A proline in a loop just past the end of a helix was the most distinctive residue of this site, its nonpolar ring offering a landmark beside a second helix rich in alanine and leucine. The target was a ClpS core domain-containing adaptor protein from Emiliania huxleyi, and the binder was a 116-residue nanobody. Every structure and outcome here was computed, and none was measured in an experiment.

Target sequence: KFKLLLFNDTMNKREYVARILQQSVPGLTAADAYLIMQKAHKSGMAVVGVFELAEAYCDLLKAGGLIASVTEDE

Starting nanobody: EVQLVESGGGLVQAGGSLRLSCAASGSTSDIHVMGWYRQAPGKQRVVVASITSFGLIFYSNSVKGRFTISRDNAKNTVYLQMNSLKPEDTAVYYCWLVLRDGTPYWGQGTQVTVSS

The predicted pose of the binder on its target:
């Protein structure tokens, strides 16, 4: 499994970022997506979660215009 | 539970086309994301394309412009139209899906072989 990261985004509106998160990462509630977006904004980065398909979700986030990456989960 | 059945693989000459299908059955009431990955011998699996229930689509750079992913929500089926095939597209292709609750399922795979 890999950790999915979201980075701060100055190009997209906050509601858009939250919507793309929820659309791209199954299992996130609207509240989860909002909190993740808010953390990325405040701290520069937020952990979205740890997933077996983290690369697929990362690819979808990027396709939606967001800045995301994956890293190994230790 | 969900079962996935791939079809449409086979042997094709370079420059040719194939269409892969993957039908989902069972507890399929809320499919969120569907997609394809492939694994060539001795290599790690890589995502080829994915599509969300909201129509957001991803393609890997190696297949953009040649492959098209689509889904038929009424049939719970995802398709991969593969055009302009190259020998480097040779791999076992697996469909996968994820339900809205985050539960993933994978298919058994279908072999695609592209001869030069």
């Amino acid at each position: 499994k890999f950790k999915l990261l979201l980075f701060n985004d100055t190009m997209n509106k906050r509601e858009y970022v939250a919507r793309i998160l929820q659309q791209s990462v199954p299992g996130l509630t609207a509240a989860d997506a909002y909190l993740i977006m808010q953390k990325a904004h405040k701290s520069g980065m937020a952990v979205v979660g740890v997933f077996e398909l983290a690369e697929a979700y990362c690819d979808l986030l990027k396709a939606g215009g967001l800045i995301a990456s994956v890293t190994e989960d230790e | 539970e969900v079962q996935l059945v791939e079809s449409g693989g086979g042997l094709v000459q370079a420059g040719g086309s194939l269409r892969l299908s993957c039908a989902a059955s069972g507890s399929t009431s809320d499919i969120h994301v569907m997609g394809w990955y492939r694994q060539a011998p001795g290599k790690q699996r890589v995502v080829v394309a994915s599509i969300t229930s909201f129509g957001l689509i991803f393609y890997s750079n190696s297949v953009k412009g040649r492959f098209t992913i689509s889904r038929d929500n009424a049939k719970n089926t995802v398709y991969l139209q593969m055009n302009s095939l190259k020998p480097e597209d040779t791999a076992v292709y697996y469909c996968w899906l994820v339900l809205r609750d985050g539960t993933p399922y994978w298919g058994q795979g279908t072999q695609v072989t592209v001869s030069s």

Numbering runs sequentially along each chain, without an antibody scheme. That proline, the target's Pro26, initially lay against binder His32, Val33 and Val98, while CDR2 covered Asp59, Leu60 and Ala63 on the second helix. Each mutant was made from the best design so far, the incumbent, and compared with it.

## Mutant 1

Changing CDR3 valine 98 to alanine raised the predicted affinity. The smaller side chain still rested on the target's Pro26. Elsewhere, binder Tyr37 reached target Leu53, and Ser50 met target Leu60 as Val33 left it. Trimming the side chain may have let the nanobody settle differently. This mutant became the incumbent.

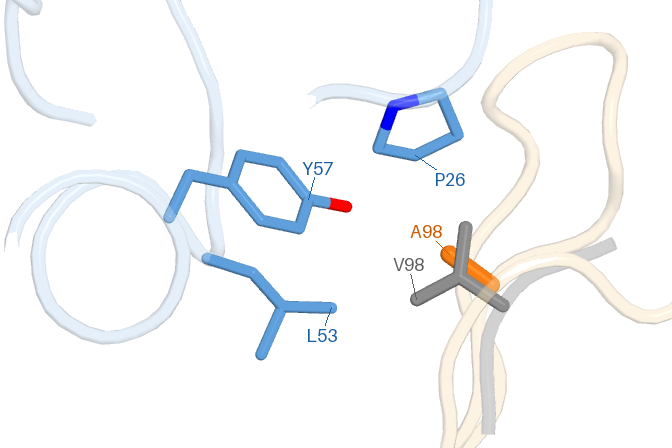
Valine 98 to alanine near target Pro26, Leu53 and Tyr57, with the old side chain gray, the new one orange and target residues blue. Here and below, any dashes link polar atoms that lie close in one sampled model; the discussion ignores those that don't recur across predictions.

## Mutant 2

Taken together, histidine 32 to serine, phenylalanine 54 to glutamine, leucine 56 to alanine and arginine 100 to isoleucine appeared strongly unfavorable for predicted binding. No reliable pose emerged, so there were no new contacts to read. His32 in CDR1 had hydrogen-bonded to the backbone of target Gln22 and Gln23, which serine may be too short to reach. Nonpolar cover on target Gln23, Leu60 and Ala63 probably shrank too. The mutant was discarded.

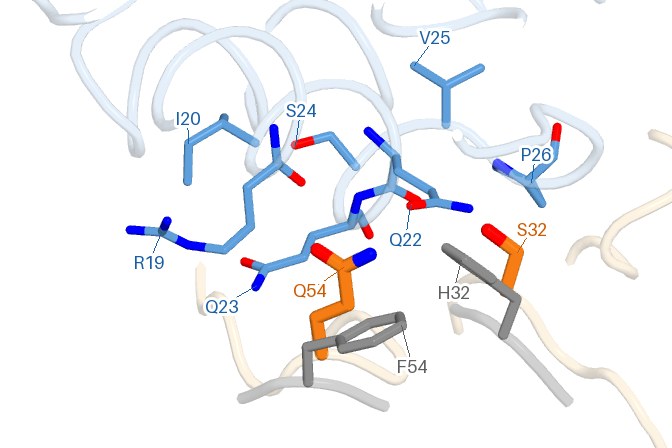
Histidine 32 to serine and phenylalanine 54 to glutamine, laid onto the incumbent's pose near target Gln22, Gln23 and Pro26.

## Mutant 3

According to the prediction, the mutant with serine 50 to aspartate, leucine 56 to phenylalanine, phenylalanine 58 to methionine and alanine 98 to serine bound far worse than the incumbent. It had no dependable placement and was dropped. Aspartate would have put a charge against the target's Leu60 and near its acidic Asp59, a plausible liability, though the packing on Ala63 and Pro26 could also have suffered.

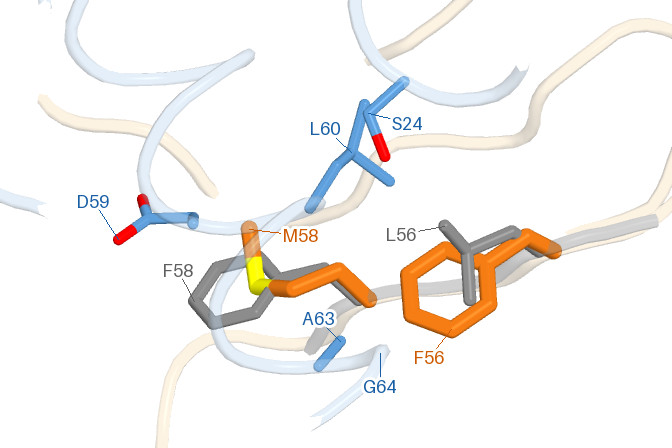
Phenylalanine 58 to methionine and leucine 56 to phenylalanine, overlaid on the incumbent's pose beside target Asp59, Leu60 and Ala63.

## Mutant 4

With histidine 32 to aspartate and proline 104 to serine applied, the modelled interaction weakened sharply. No convincing complex formed, and the incumbent stayed. Aspartate cannot ordinarily donate a hydrogen bond to backbone carbonyls, as His32 may have done at target Gln22 and Gln23. Binder Pro104 had only grazed target Glu52 and Leu53, but it might have stiffened CDR3.

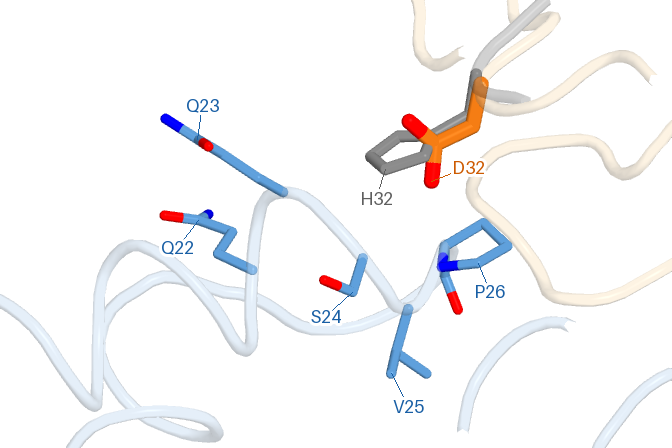
Histidine 32 to aspartate, superposed on the incumbent's pose near target Gln22, Gln23 and Pro26.

## Mutant 5

The binder was altered by serine 50 to methionine, phenylalanine 58 to tyrosine, alanine 98 to valine and glycine 102 to leucine, and its predicted grip tightened. In CDR2, Met50 spanned target Ala56 and Leu60, where serine had met only Leu60, and Tyr58 kept the contacts with Asp59 and Ala63. In CDR3, Leu102 settled against target Pro26, Phe51 and Tyr57, a patch that glycine had left largely uncovered. The restored Val98 made only glancing contact.

Binder Val33 moved from Pro26 to Leu60, while framework Tyr37 and Val47 lost target Leu53 and Ala56. Added hydrophobic burial probably outweighed those losses, though no single mutation could take the credit. All four were carried forward.

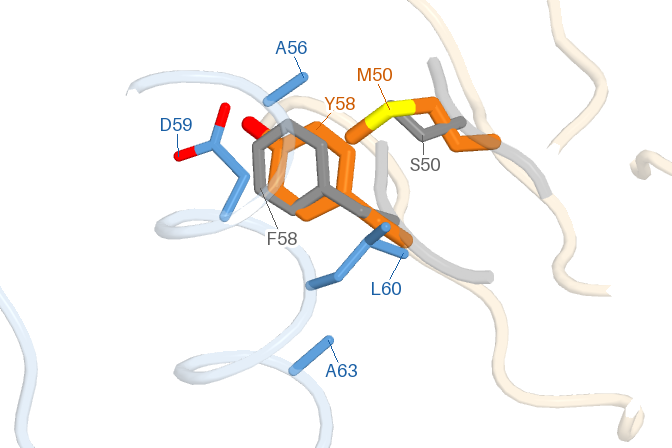
Phenylalanine 58 to tyrosine and serine 50 to methionine beside target Ala56, Asp59, Leu60 and Ala63.

## Mutant 6

Carrying phenylalanine 54 to methionine and leucine 56 to lysine, this mutant fell far short of the incumbent in predicted binding. It could not be positioned with confidence and was set aside. Lysine would have brought a charge to the target's nonpolar Leu60, and methionine lacked the flat ring that had lain against target Gln23.

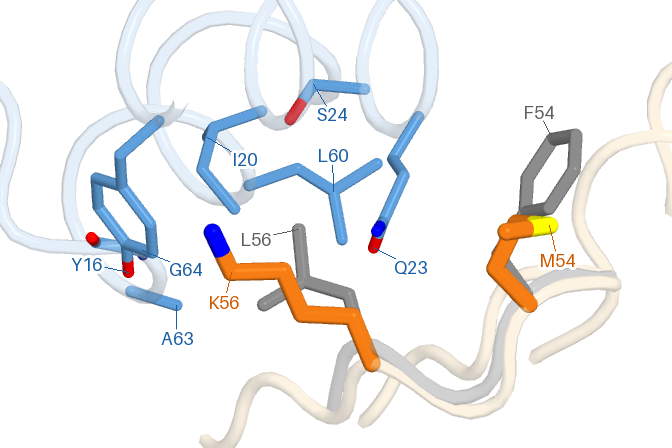
Leucine 56 to lysine and phenylalanine 54 to methionine, placed on the incumbent's pose near target Gln23, Leu60 and Ala63.

## Mutant 7

For isoleucine 57 to asparagine, tyrosine 58 to arginine, valine 98 to leucine and arginine 100 to isoleucine, predicted affinity went steeply down. The pose became uncertain, and none was kept. Binder Ile57 and Val98 had been marginal contacts, and Arg100 had bonded to target Gly27 through its backbone. The clearest loss was therefore the Tyr58 ring over target Asp59 and Ala63, although its share was not isolated.

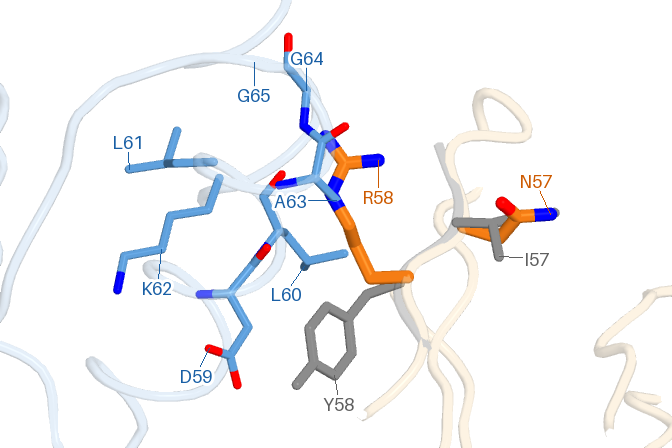
Tyrosine 58 to arginine and isoleucine 57 to asparagine, laid onto the incumbent's pose by target Asp59, Leu60 and Ala63.

## Mutant 8

As a pair, leucine 56 to lysine and tyrosine 58 to arginine appeared to disfavor binding heavily in the model. No credible pose resulted, and the incumbent stood. Positive charges might look attractive near the target's Asp59, but the old residues had packed against it and against Leu60 and Ala63. Any salt bridge presumably failed to repay that packing.

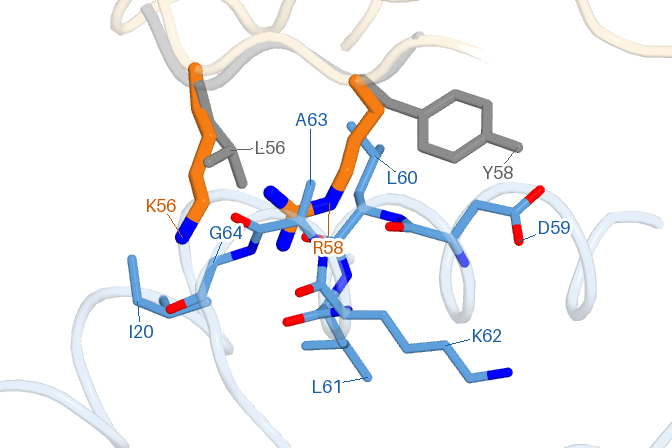
Tyrosine 58 to arginine and leucine 56 to lysine, overlaid on the incumbent's pose near target Asp59, Leu60 and Ala63.

## Mutant 9

The prediction placed the mutant with methionine 50 to isoleucine, threonine 52 to tryptophan, leucine 56 to tryptophan and tryptophan 96 to phenylalanine far below the incumbent. It found no trustworthy fit and was rejected. The first three positions had all converged on the target's Leu60, so two tryptophans probably overcrowded that spot. Meanwhile, position 96 offered a smaller ring to target Leu53.

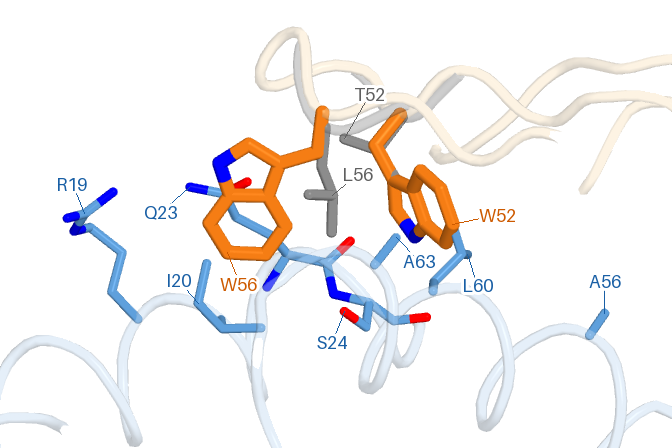
Leucine 56 to tryptophan and threonine 52 to tryptophan, superposed on the incumbent's pose near target Gln23, Leu60 and Ala63.

## Mutant 10

When methionine 50 to serine and phenylalanine 54 to tryptophan were applied, the expected interaction became much weaker. Lacking a reliable pose, the mutant went no further. Serine probably could not span target Ala56 and Leu60 as methionine had, and the larger ring may have fitted poorly against target Gln23.

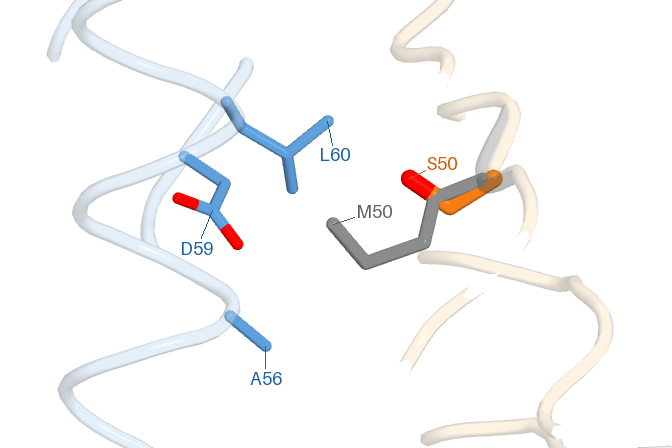
Methionine 50 to serine, placed on the incumbent's pose beside target Ala56, Asp59 and Leu60.

## Mutant 11

Methionine 50 to lysine, valine 98 to isoleucine, leucine 102 to isoleucine and proline 104 to leucine greatly loosened the predicted grip. No clear binding mode survived, and the incumbent remained. Lysine has methionine's reach but would have carried a charge toward target Ala56 and Leu60. The CDR3 mutations stayed hydrophobic, yet could have distorted the fit against target Pro26, Phe51 and Tyr57.

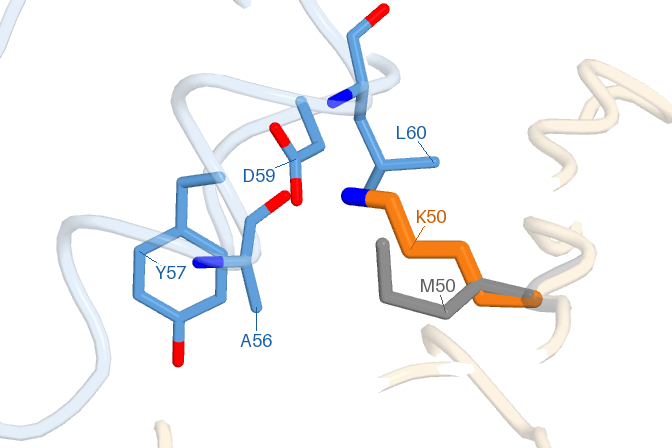
Methionine 50 to lysine, laid onto the incumbent's pose near target Ala56, Asp59 and Leu60.

## Mutant 12

The nanobody carrying arginine 100 to asparagine roughly matched the incumbent in predicted binding. Its hydrogen bond to target Gly27 persisted, which made sense for a bond between backbones. Binder Val33 slipped off target Leu60, and Leu102 off target Tyr57, at no evident cost. The mutant was not adopted.

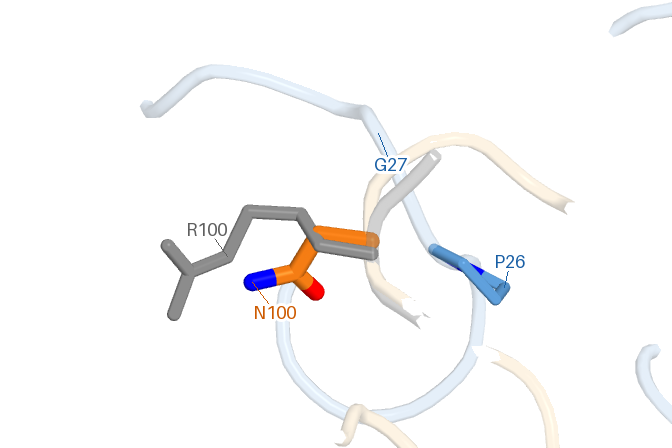
Arginine 100 to asparagine beside target Pro26 and Gly27.

## Mutant 13

With histidine 32 to asparagine, methionine 50 to serine, phenylalanine 54 to leucine and leucine 56 to isoleucine, computed affinity dropped a long way. The complex was poorly defined, and the mutant was discarded. Although several substitutions looked conservative, together they removed both rings near target Gln23 and altered two side chains on target Leu60, perhaps weakening both ends of the site.

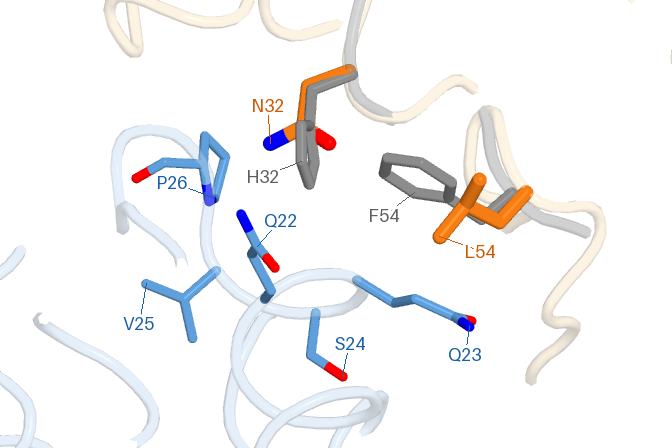
Histidine 32 to asparagine and phenylalanine 54 to leucine, overlaid on the incumbent's pose near target Gln22, Gln23 and Pro26.

## Mutant 14

Together, serine 53 to isoleucine and arginine 100 to asparagine appeared to favor predicted binding. Asn100 kept the backbone bond to target Gly27. Since that mutation had been neutral alone, the gain pointed to Ile53 or to the combination. The contacts did not explain it: binder position 53 never steadily touched the target, His32 lost its bond to target Gln22, and Val33 left target Leu60. An indirect effect on CDR2 shape was possible. This became the incumbent.

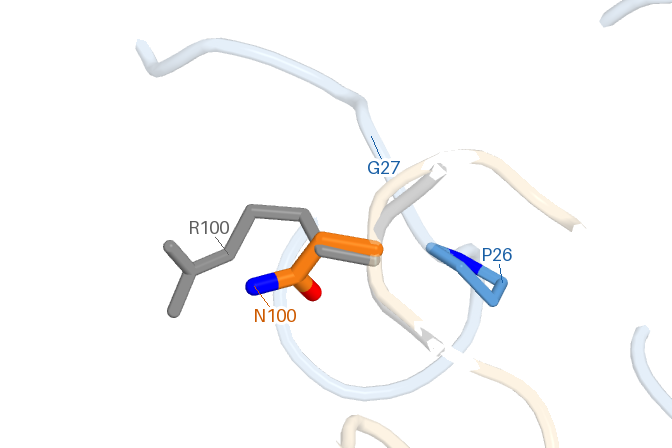
Arginine 100 to asparagine in this mutant, next to target Pro26 and Gly27.

## Mutant 15

By the prediction, the mutant with threonine 52 to isoleucine, phenylalanine 54 to methionine, asparagine 100 to glutamine and leucine 102 to alanine bound much worse than the incumbent. It gave no firm pose and was dropped. Alanine probably left target Pro26, Phe51 and Tyr57 poorly covered, while the CDR2 mutations may have disturbed packing on target Leu60 and Gln23.

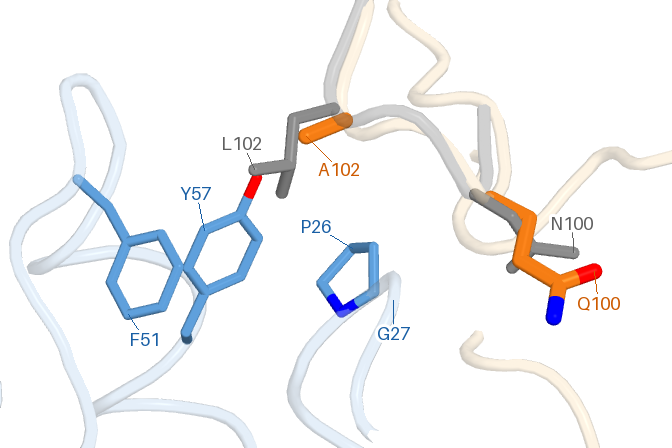
Leucine 102 to alanine and asparagine 100 to glutamine, superposed on the incumbent's pose near target Pro26, Gly27, Phe51 and Tyr57.

## Mutant 16

When methionine 50 to serine was applied alone, the modelled interaction weakened drastically. No dependable pose remained, and Met50 was retained. This isolated its importance, most likely as a hydrophobic bridge across target Ala56 and Leu60. Serine had served in the earliest designs, so the dependence seemed to have arisen with the later mutations, perhaps because the framework contact with Ala56 had been lost.

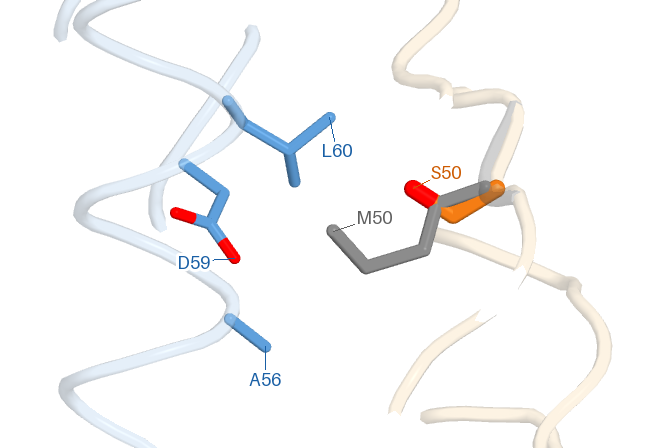
Methionine 50 to serine, placed on the incumbent's pose against target Ala56, Asp59 and Leu60.

## Mutant 17

The binder was changed by threonine 52 to glutamate and leucine 102 to phenylalanine, and its predicted hold loosened severely. It could not be placed reliably, so the incumbent stayed. Glutamate would have set a charge against target Leu60, and a rigid ring may not have fitted among target Pro26, Phe51 and Tyr57. Either could have been responsible.

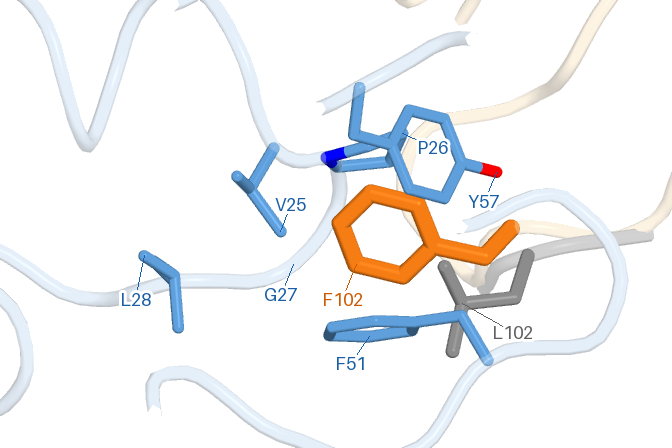
Leucine 102 to phenylalanine, laid onto the incumbent's pose near target Pro26, Phe51 and Tyr57.

## Mutant 18

Bearing tyrosine 58 to phenylalanine and asparagine 100 to serine, this mutant ran about level with the incumbent in predicted binding. Phe58 still lay on target Asp59 and Ala63, suggesting that the hydroxyl was dispensable, and Ser100 preserved the backbone bond to target Gly27. Binder His32 regained its bond to target Gln22 and Val33 returned to target Leu60, without a net benefit. The incumbent was kept.

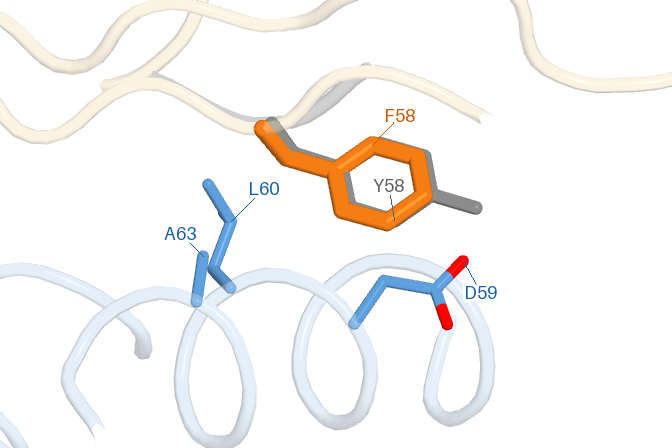
Tyrosine 58 to phenylalanine beside target Asp59, Leu60 and Ala63.

## The resulting design

Mutant 14 was the best overall, differing from the start by Met50, Ile53, Tyr58, Asn100 and Leu102. It was predicted to bind far better than the starting nanobody, although its modelled interface was only moderately confident.

Final sequence: EVQLVESGGGLVQAGGSLRLSCAASGSTSDIHVMGWYRQAPGKQRVVVAMITIFGLIYYSNSVKGRFTISRDNAKNTVYLQMNSLKPEDTAVYYCWLVLNDLTPYWGQGTQVTVSS

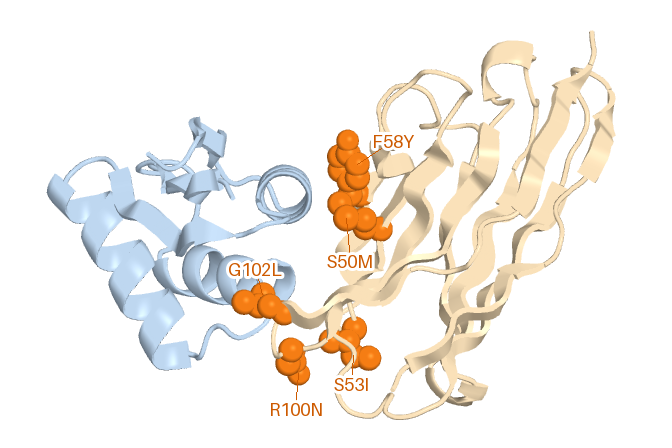
The whole final complex, with the target pale blue, the binder pale orange and side chains that differ from the start as orange spheres.

The predictions favored close, uncharged packing around the target's Leu60. Binder Met50, the best-isolated requirement, supplied a long hydrophobic side chain that also reached target Ala56, with compact Thr52 and aliphatic Leu56 alongside. Position 58 suited an aromatic ring, tyrosine or phenylalanine, over target Asp59 and Ala63, while Trp96 covered target Leu53 and Ala56.

Around the target's Pro26, the favored arrangement had a small nonpolar residue at 98 and leucine at 102, reaching target Phe51 and Tyr57. His32 bonded to the backbone of target Gln23 and lay on Val25 and Pro26, with Phe54 against Gln23. Position 100 offered its backbone to target Gly27 and accepted arginine, asparagine or serine. Ile53 was worth keeping despite its unclear role.

The predictions argued against charges or tryptophans around Leu60, against shortening Met50, and against replacing His32, Phe54 or Leu102. Apart from the Met50 result, those warnings came from combined mutations and were less certain for any one position.